The target is the autoproteolytic subunit of translesion error-prone DNA polymerase V from Bacteroidota, possibly a single domain of it.

Target sequence: MEEALKRRVLDIALPFVNTSIPAGFPTPALDYQEEEIDLSRILQPNPNSSFIIKVKGDSMTDANIPDGCMAVVDRSIRPGTGDIIVAALNGEYTVKRLVKAGRSWVLHPENAFYKPIVITEDCDFQVWGVVTAVIVDMRK

Starting antibody Fv, numbered sequentially along its heavy (HC) and light (LC) chains: VH: EVQLVQSGAEVKKPGASVKVSCKASGFRFISGHVHWVRQRPGQGLEWIGWIQVGNGKTMFDPKFQGKARITVDASISTAYLELSRLRSDDTAVYYCSRLRLLYWGQGTLVTVSS VL: AVVMTQTPLSLPVTLGQPASISCKSSQSLFLGGDVYGLNWFQQRPGQSPKRLIYLLTVRDSGVPDRFSGSGSGTDFTLKISRVEAEDLGVYYCWQNYDPLPTFGQGTKLEIK

Modelled complex:
């Protein structure tokens, strides 16, 4: 009778400043209401199917996915054209935009220096999941 | 909503320099490329070059090397095109663009007249 | 550098009729599986360019389905199945297969 390790729900509650102040128009400070926002629910709405990877390389920089950032990946989402995915391609992990072009599926980089990769029957290709969020450390 | 907002029109004399700005609105330049494209009056589009935000690397069409300089200030999400030793045939609209030319600025007219 | 050659440079058409614009590259733009590093742009008078099609055949969001791209080898075509008044302007092909991307000269679509 081994109890399965309970998945710990990461509860990251941060203060949320719920205010919108137009420039040049005063708003009474007593109208502010402090709320909290649950970062773990925002970043992982499906925690049982989501995981985080560290992105290596610069092929997705035009999509604001720079080298060294973290990507939240959801395995439960069926990938479609326009989705950013994490996949294994010929033994290597890659992060690309999935695009249907004519009859072909294409792993499209978001960096003008890199060429798109057309998926053929000869490729060893497996989708791991769809990228739903990106975390970039602005202090590095 | 992604927007690229460029600086206003410029009038310059031959031999002067000009610096055109391109500011991101609705997003920040964290990474990626900013492209510059020229269009002379009544003529087609000419790709000038790009800069990679973050590392500052550039690439230029050979006809603009030594003529154009591209820089970025990531802290204010603004890219710049600087043109030196202006001639009358540098009169053009200059566009900034991102995502393999999906998003475009409104263009900046630079007029060089003697 | 890859030279992109468009024909015709000026194309008069009647509203409601099809139009066809040709682009030829000096080098292969082939990426595999009928996919090419070729794009089409539209520039209406007084406006910034707008990308219509990328990867030869993929329409950008909001582009009407009367626009289609096709081609093989080094020969590429933009087709408009029924020209509408809003289609007035100049059309450019652009290759981004090579590290040094290049435009065609443009084709001016003239509506009678």

All structures and binding outcomes here are computed, and none is measured.

## Step 1: HC R28I

Q: Is the effect of HC R28I on predicted affinity positive, negative, or null?

A: Positive. In CDR-H1, arginine grazes target N64 and M138, and isoleucine only N64. Nearby HC I30, however, now rests against target N64 and V136, suggesting an indirect benefit. I28 joins the running best.

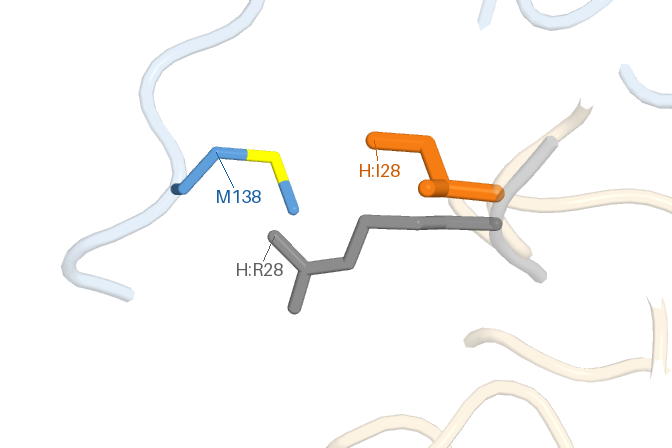
HC R28I near target M138, with the old side chain gray, the new one orange and the target blue. Each close-up shows one of several predicted models, with close polar atoms joined by dashes; the text goes by what most predictions agree on, which may be fewer bonds.

## Step 2: HC L99T

Q: If the binder carried HC L99T, would its predicted binding get stronger?

A: No, it would weaken. This CDR-H3 leucine lies against target D62, whereas threonine only skims D62 and E110. Despite gains elsewhere, the shorter side chain probably covers this spot too poorly. L99 stays.

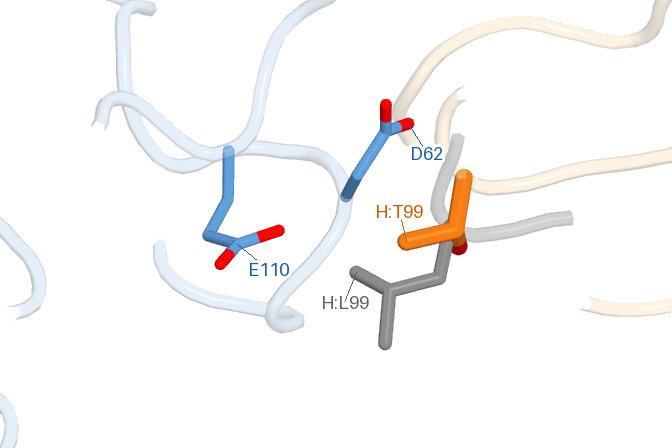
HC L99T with target D62 and E110.

## Step 3: LC L55A

Q: Were the binder to carry LC L55A, how would it fare relative to the running best?

A: Likely far worse. In CDR-L2, leucine nestles among target V99, A101, V106, H108 and P116. With alanine, the binder cannot be placed reliably, plausibly because a methyl group leaves this largely hydrophobic patch unfilled. L55 stays.

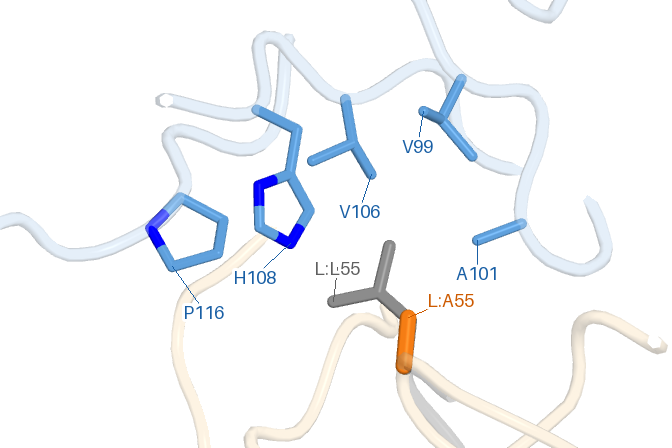
LC L55A, overlaid on the earlier pose, with target V99, A101, V106, H108 and P116.

## Step 4: HC G32V

Q: What does HC G32V do to the computed strength of the complex?

A: Weakens it. The CDR-H1 glycine shares a backbone hydrogen bond with target T61. Valine loses it and only brushes T61, D62 and N64, perhaps because branching hinders the loop's close approach. G32 stays.

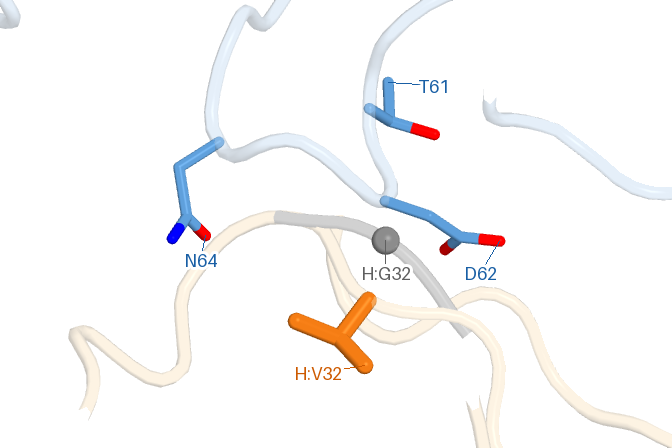
HC G32V with target T61, D62 and N64.

## Step 5: HC R100S

Q: Does HC R100S leave predicted affinity intact?

A: Yes, roughly intact. The CDR-H3 arginine hydrogen-bonds to target H108 and the P109 backbone and forms a salt bridge with E110, while serine merely grazes D62. The contacts do not explain why so little changes. R100 stays.

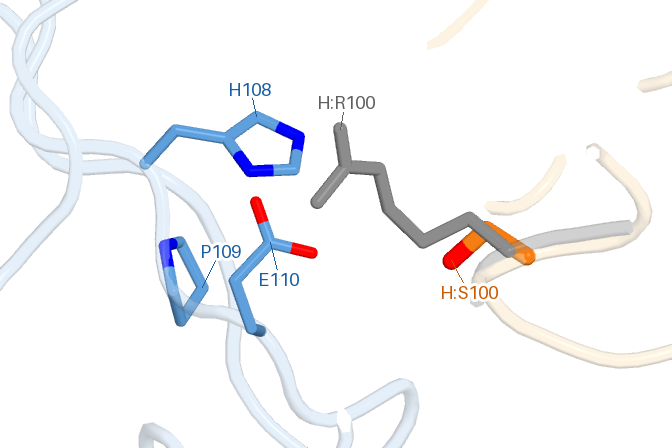
HC R100S with target H108, P109 and E110.

## Step 6: LC L55F

Q: Consider LC L55F. Does it raise, lower, or preserve predicted binding?

A: Lowers it sharply. Leucine's fit against target V99, A101, V106, H108 and P116 gives way to an uncertain binding position. Since alanine also fares badly, the patch seems to select for size and shape as well as hydrophobicity. L55 stays.

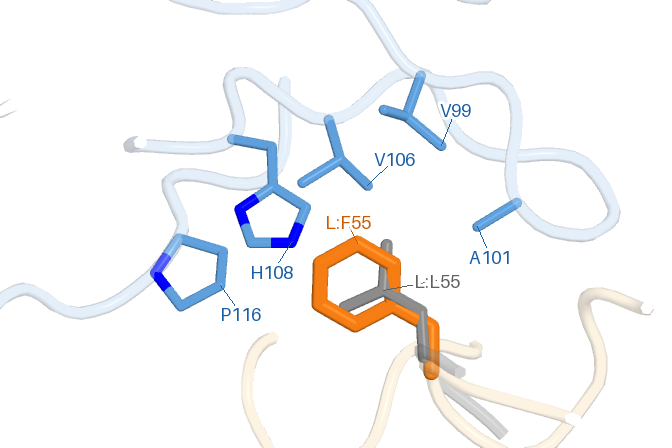
LC L55F with target V99, A101, V106, H108 and P116.

## Step 7: HC Q52N and LC V58A

Q: Is the joint effect of HC Q52N and LC V58A on predicted affinity positive, negative, or null?

A: Essentially null. Shortening HC Q52 in CDR-H2 removes a faint contact with target D58. In CDR-L2, alanine keeps valine's contact with target A101 but loses V99. These may be peripheral contacts, though opposing effects could cancel. Neither substitution is kept.

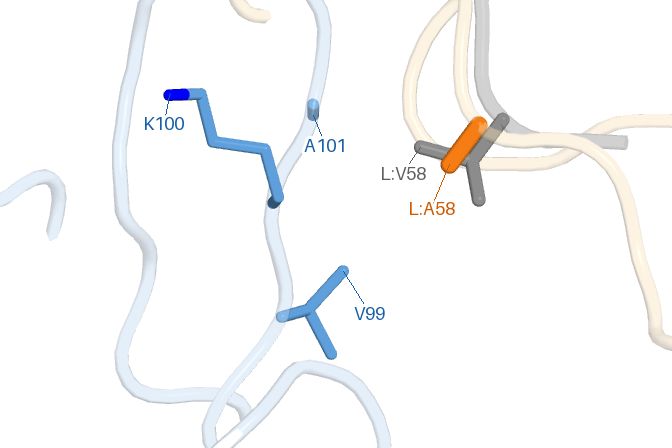
LC V58A with target V99, K100 and A101.

## Step 8: LC G32F

Q: If the binder carried LC G32F, would its predicted binding get stronger?

A: No, it would weaken greatly. This CDR-L1 glycine just reaches target V118, and with phenylalanine no dependable complex emerges. The ring may lack room, or the loop may need glycine's flexibility. G32 stays.

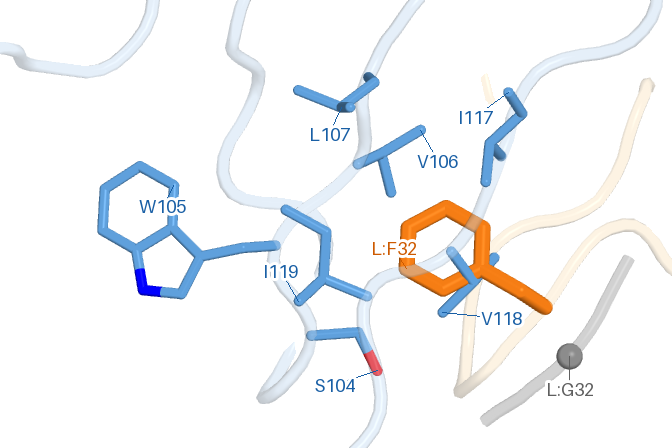
LC G32F, overlaid on the earlier pose, with target S104 to L107 and I117 to I119.

## Step 9: HC H33N and LC P99Q

Q: With HC H33N and LC P99Q, how would the binder fare relative to the running best?

A: Likely better. In CDR-H1, asparagine keeps the backbone hydrogen bond to target D62, loses histidine's other bond there, and replaces packing against N111 with a hydrogen bond. In CDR-L3, glutamine grazes target F113, where proline has no lasting contact. HC R100 trades its salt bridge for contacts with target A112 and the N111 and Y114 backbones. This step cannot divide the credit, and both substitutions are carried forward.

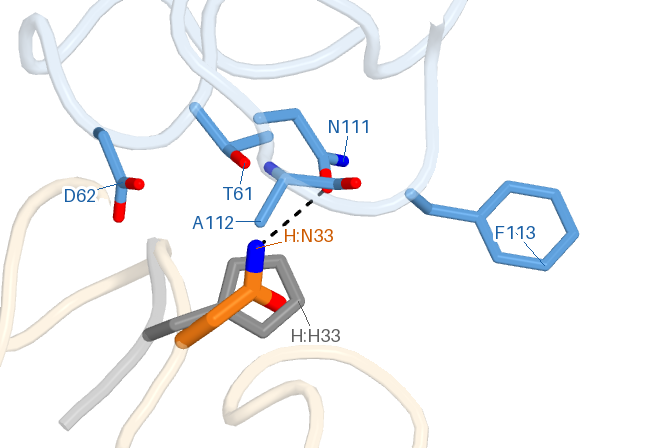
HC H33N with target T61, D62, N111, A112 and F113.

## Step 10: HC F27H and LC Y54R

Q: What do HC F27H and LC Y54R do to the computed strength of the complex?

A: Weaken it severely. HC F27 in CDR-H1 leans on target N64, and framework LC Y54 lightly touches target V99 and H108. The variant has no trustworthy pose. Greater polarity at either site could be responsible, so neither can be singled out. Both are dropped.

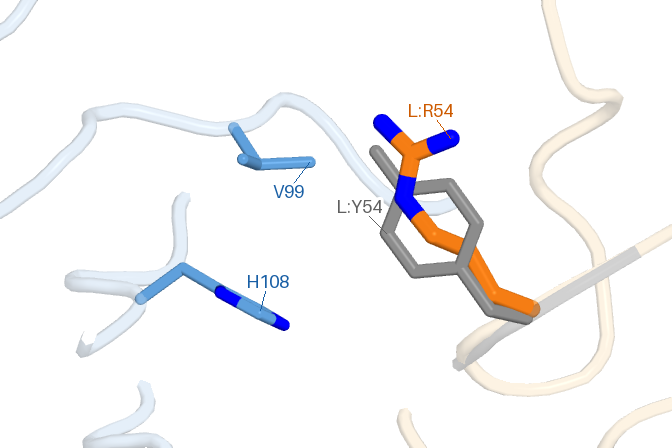
LC Y54R with target V99 and H108.

## Step 11: LC G37N

Q: Does LC G37N leave predicted affinity intact?

A: No, it actually increases. This CDR-L1 glycine has no lasting target contact, and asparagine only brushes target P116. Elsewhere, LC L55 gains contact with target V99, LC N96 hydrogen-bonds to the target A112 backbone, and LC Q99 settles against target F113. Better seating of the light chain may outweigh a lost salt bridge between HC R98 and target D62. N37 joins the running best.

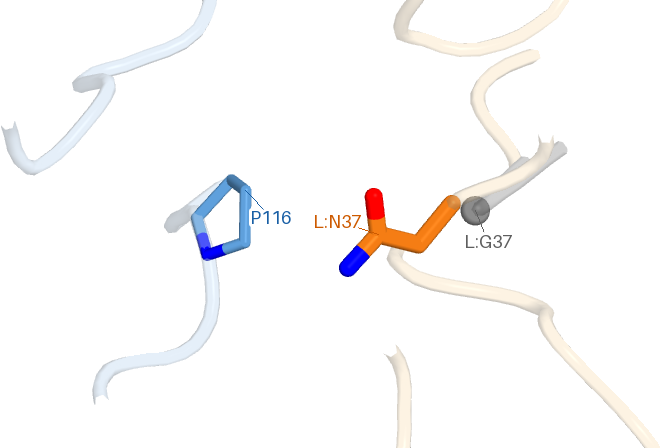
LC G37N with target P116.

## Step 12: HC N33H and HC L99T

Q: Consider HC N33H with HC L99T. Does the pair raise, lower, or preserve predicted binding?

A: Lowers it. Histidine retains the hydrogen bonds to target D62 and N111 and adds packing against N111. Threonine again loosens contact with target D62, which may contribute, as in step 2. Neither is kept.

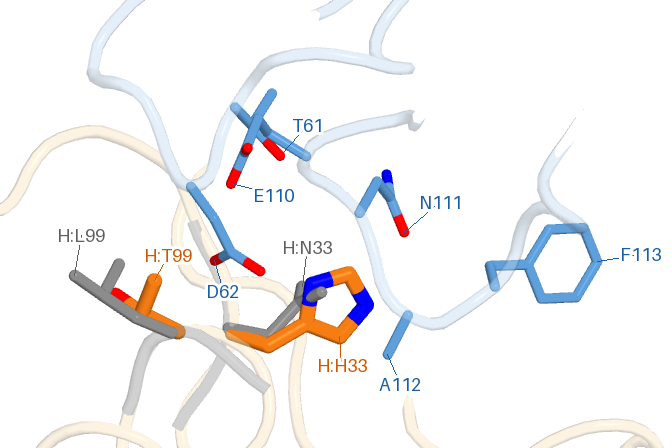
HC N33H and HC L99T with target T61, D62 and E110 to F113.

## Step 13: HC N33H

Q: Is the effect of HC N33H alone on predicted affinity positive, negative, or null?

A: Negative. The backbone bond to target D62 survives, but the hydrogen bond to N111 becomes simple packing. Asparagine is thus favored in this background. Because histidine retains that bond in step 12, the compact amide's overall fit may matter too. N33 stays.

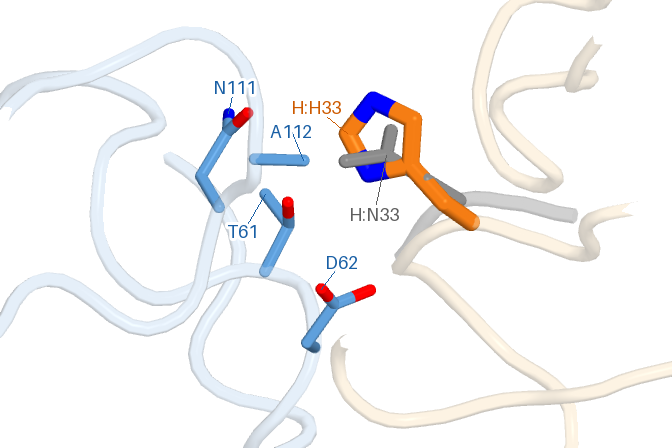
HC N33H with target T61, D62, N111 and A112.

## Step 14: HC S31K

Q: If the binder carried HC S31K, would its predicted binding get stronger?

A: No, it would stay about the same. This CDR-H1 serine touches target T61 and hydrogen-bonds to its backbone, whereas lysine only skims T61 and P66. HC G32 also loses its bond to T61, but a new one from LC Q99 to the target F113 backbone may compensate. S31 stays.

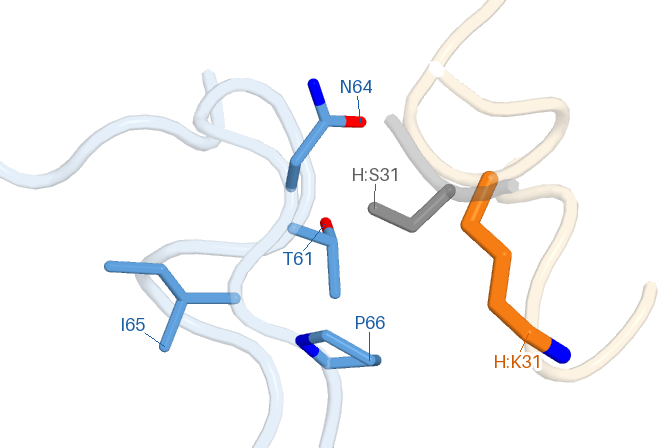
HC S31K with target T61, N64, I65 and P66.

## What the predictions favor

The best design carries HC R28I, HC H33N, LC G37N and LC P99Q. It is predicted to bind far better than the start, with moderate confidence in its interface.

Final sequence: VH: EVQLVQSGAEVKKPGASVKVSCKASGFIFISGNVHWVRQRPGQGLEWIGWIQVGNGKTMFDPKFQGKARITVDASISTAYLELSRLRSDDTAVYYCSRLRLLYWGQGTLVTVSS VL: AVVMTQTPLSLPVTLGQPASISCKSSQSLFLGGDVYNLNWFQQRPGQSPKRLIYLLTVRDSGVPDRFSGSGSGTDFTLKISRVEAEDLGVYYCWQNYDQLPTFGQGTKLEIK

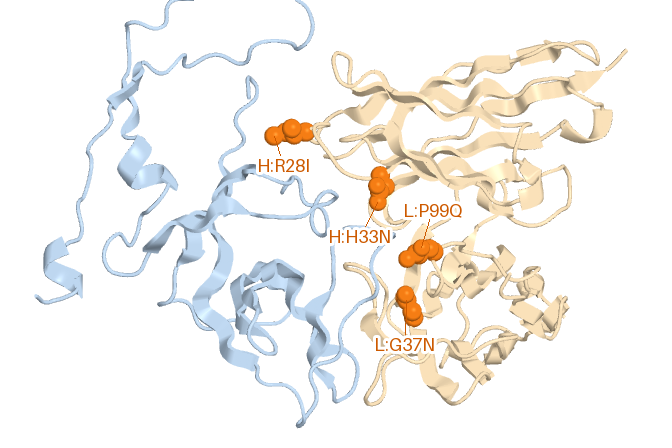
The final complex, with the target pale blue, the binder pale orange and substituted side chains as orange spheres.

The predictions favor a medium-sized aliphatic side chain, LC L55, on the target patch of V99, A101, V106, H108 and P116. Around target T61, D62 and N111, they favor glycine at HC 32, a small amide at HC 33 and leucine's bulk at HC 99. HC I28 and LC N37 appear to help by positioning other residues, while HC S31 and R100 tolerated the replacements tried despite their hydrogen bonds.

They argue against shrinking or enlarging LC L55, adding bulk at either chain's G32, threonine at HC 99, histidine at HC 33, and combining HC F27H with LC Y54R.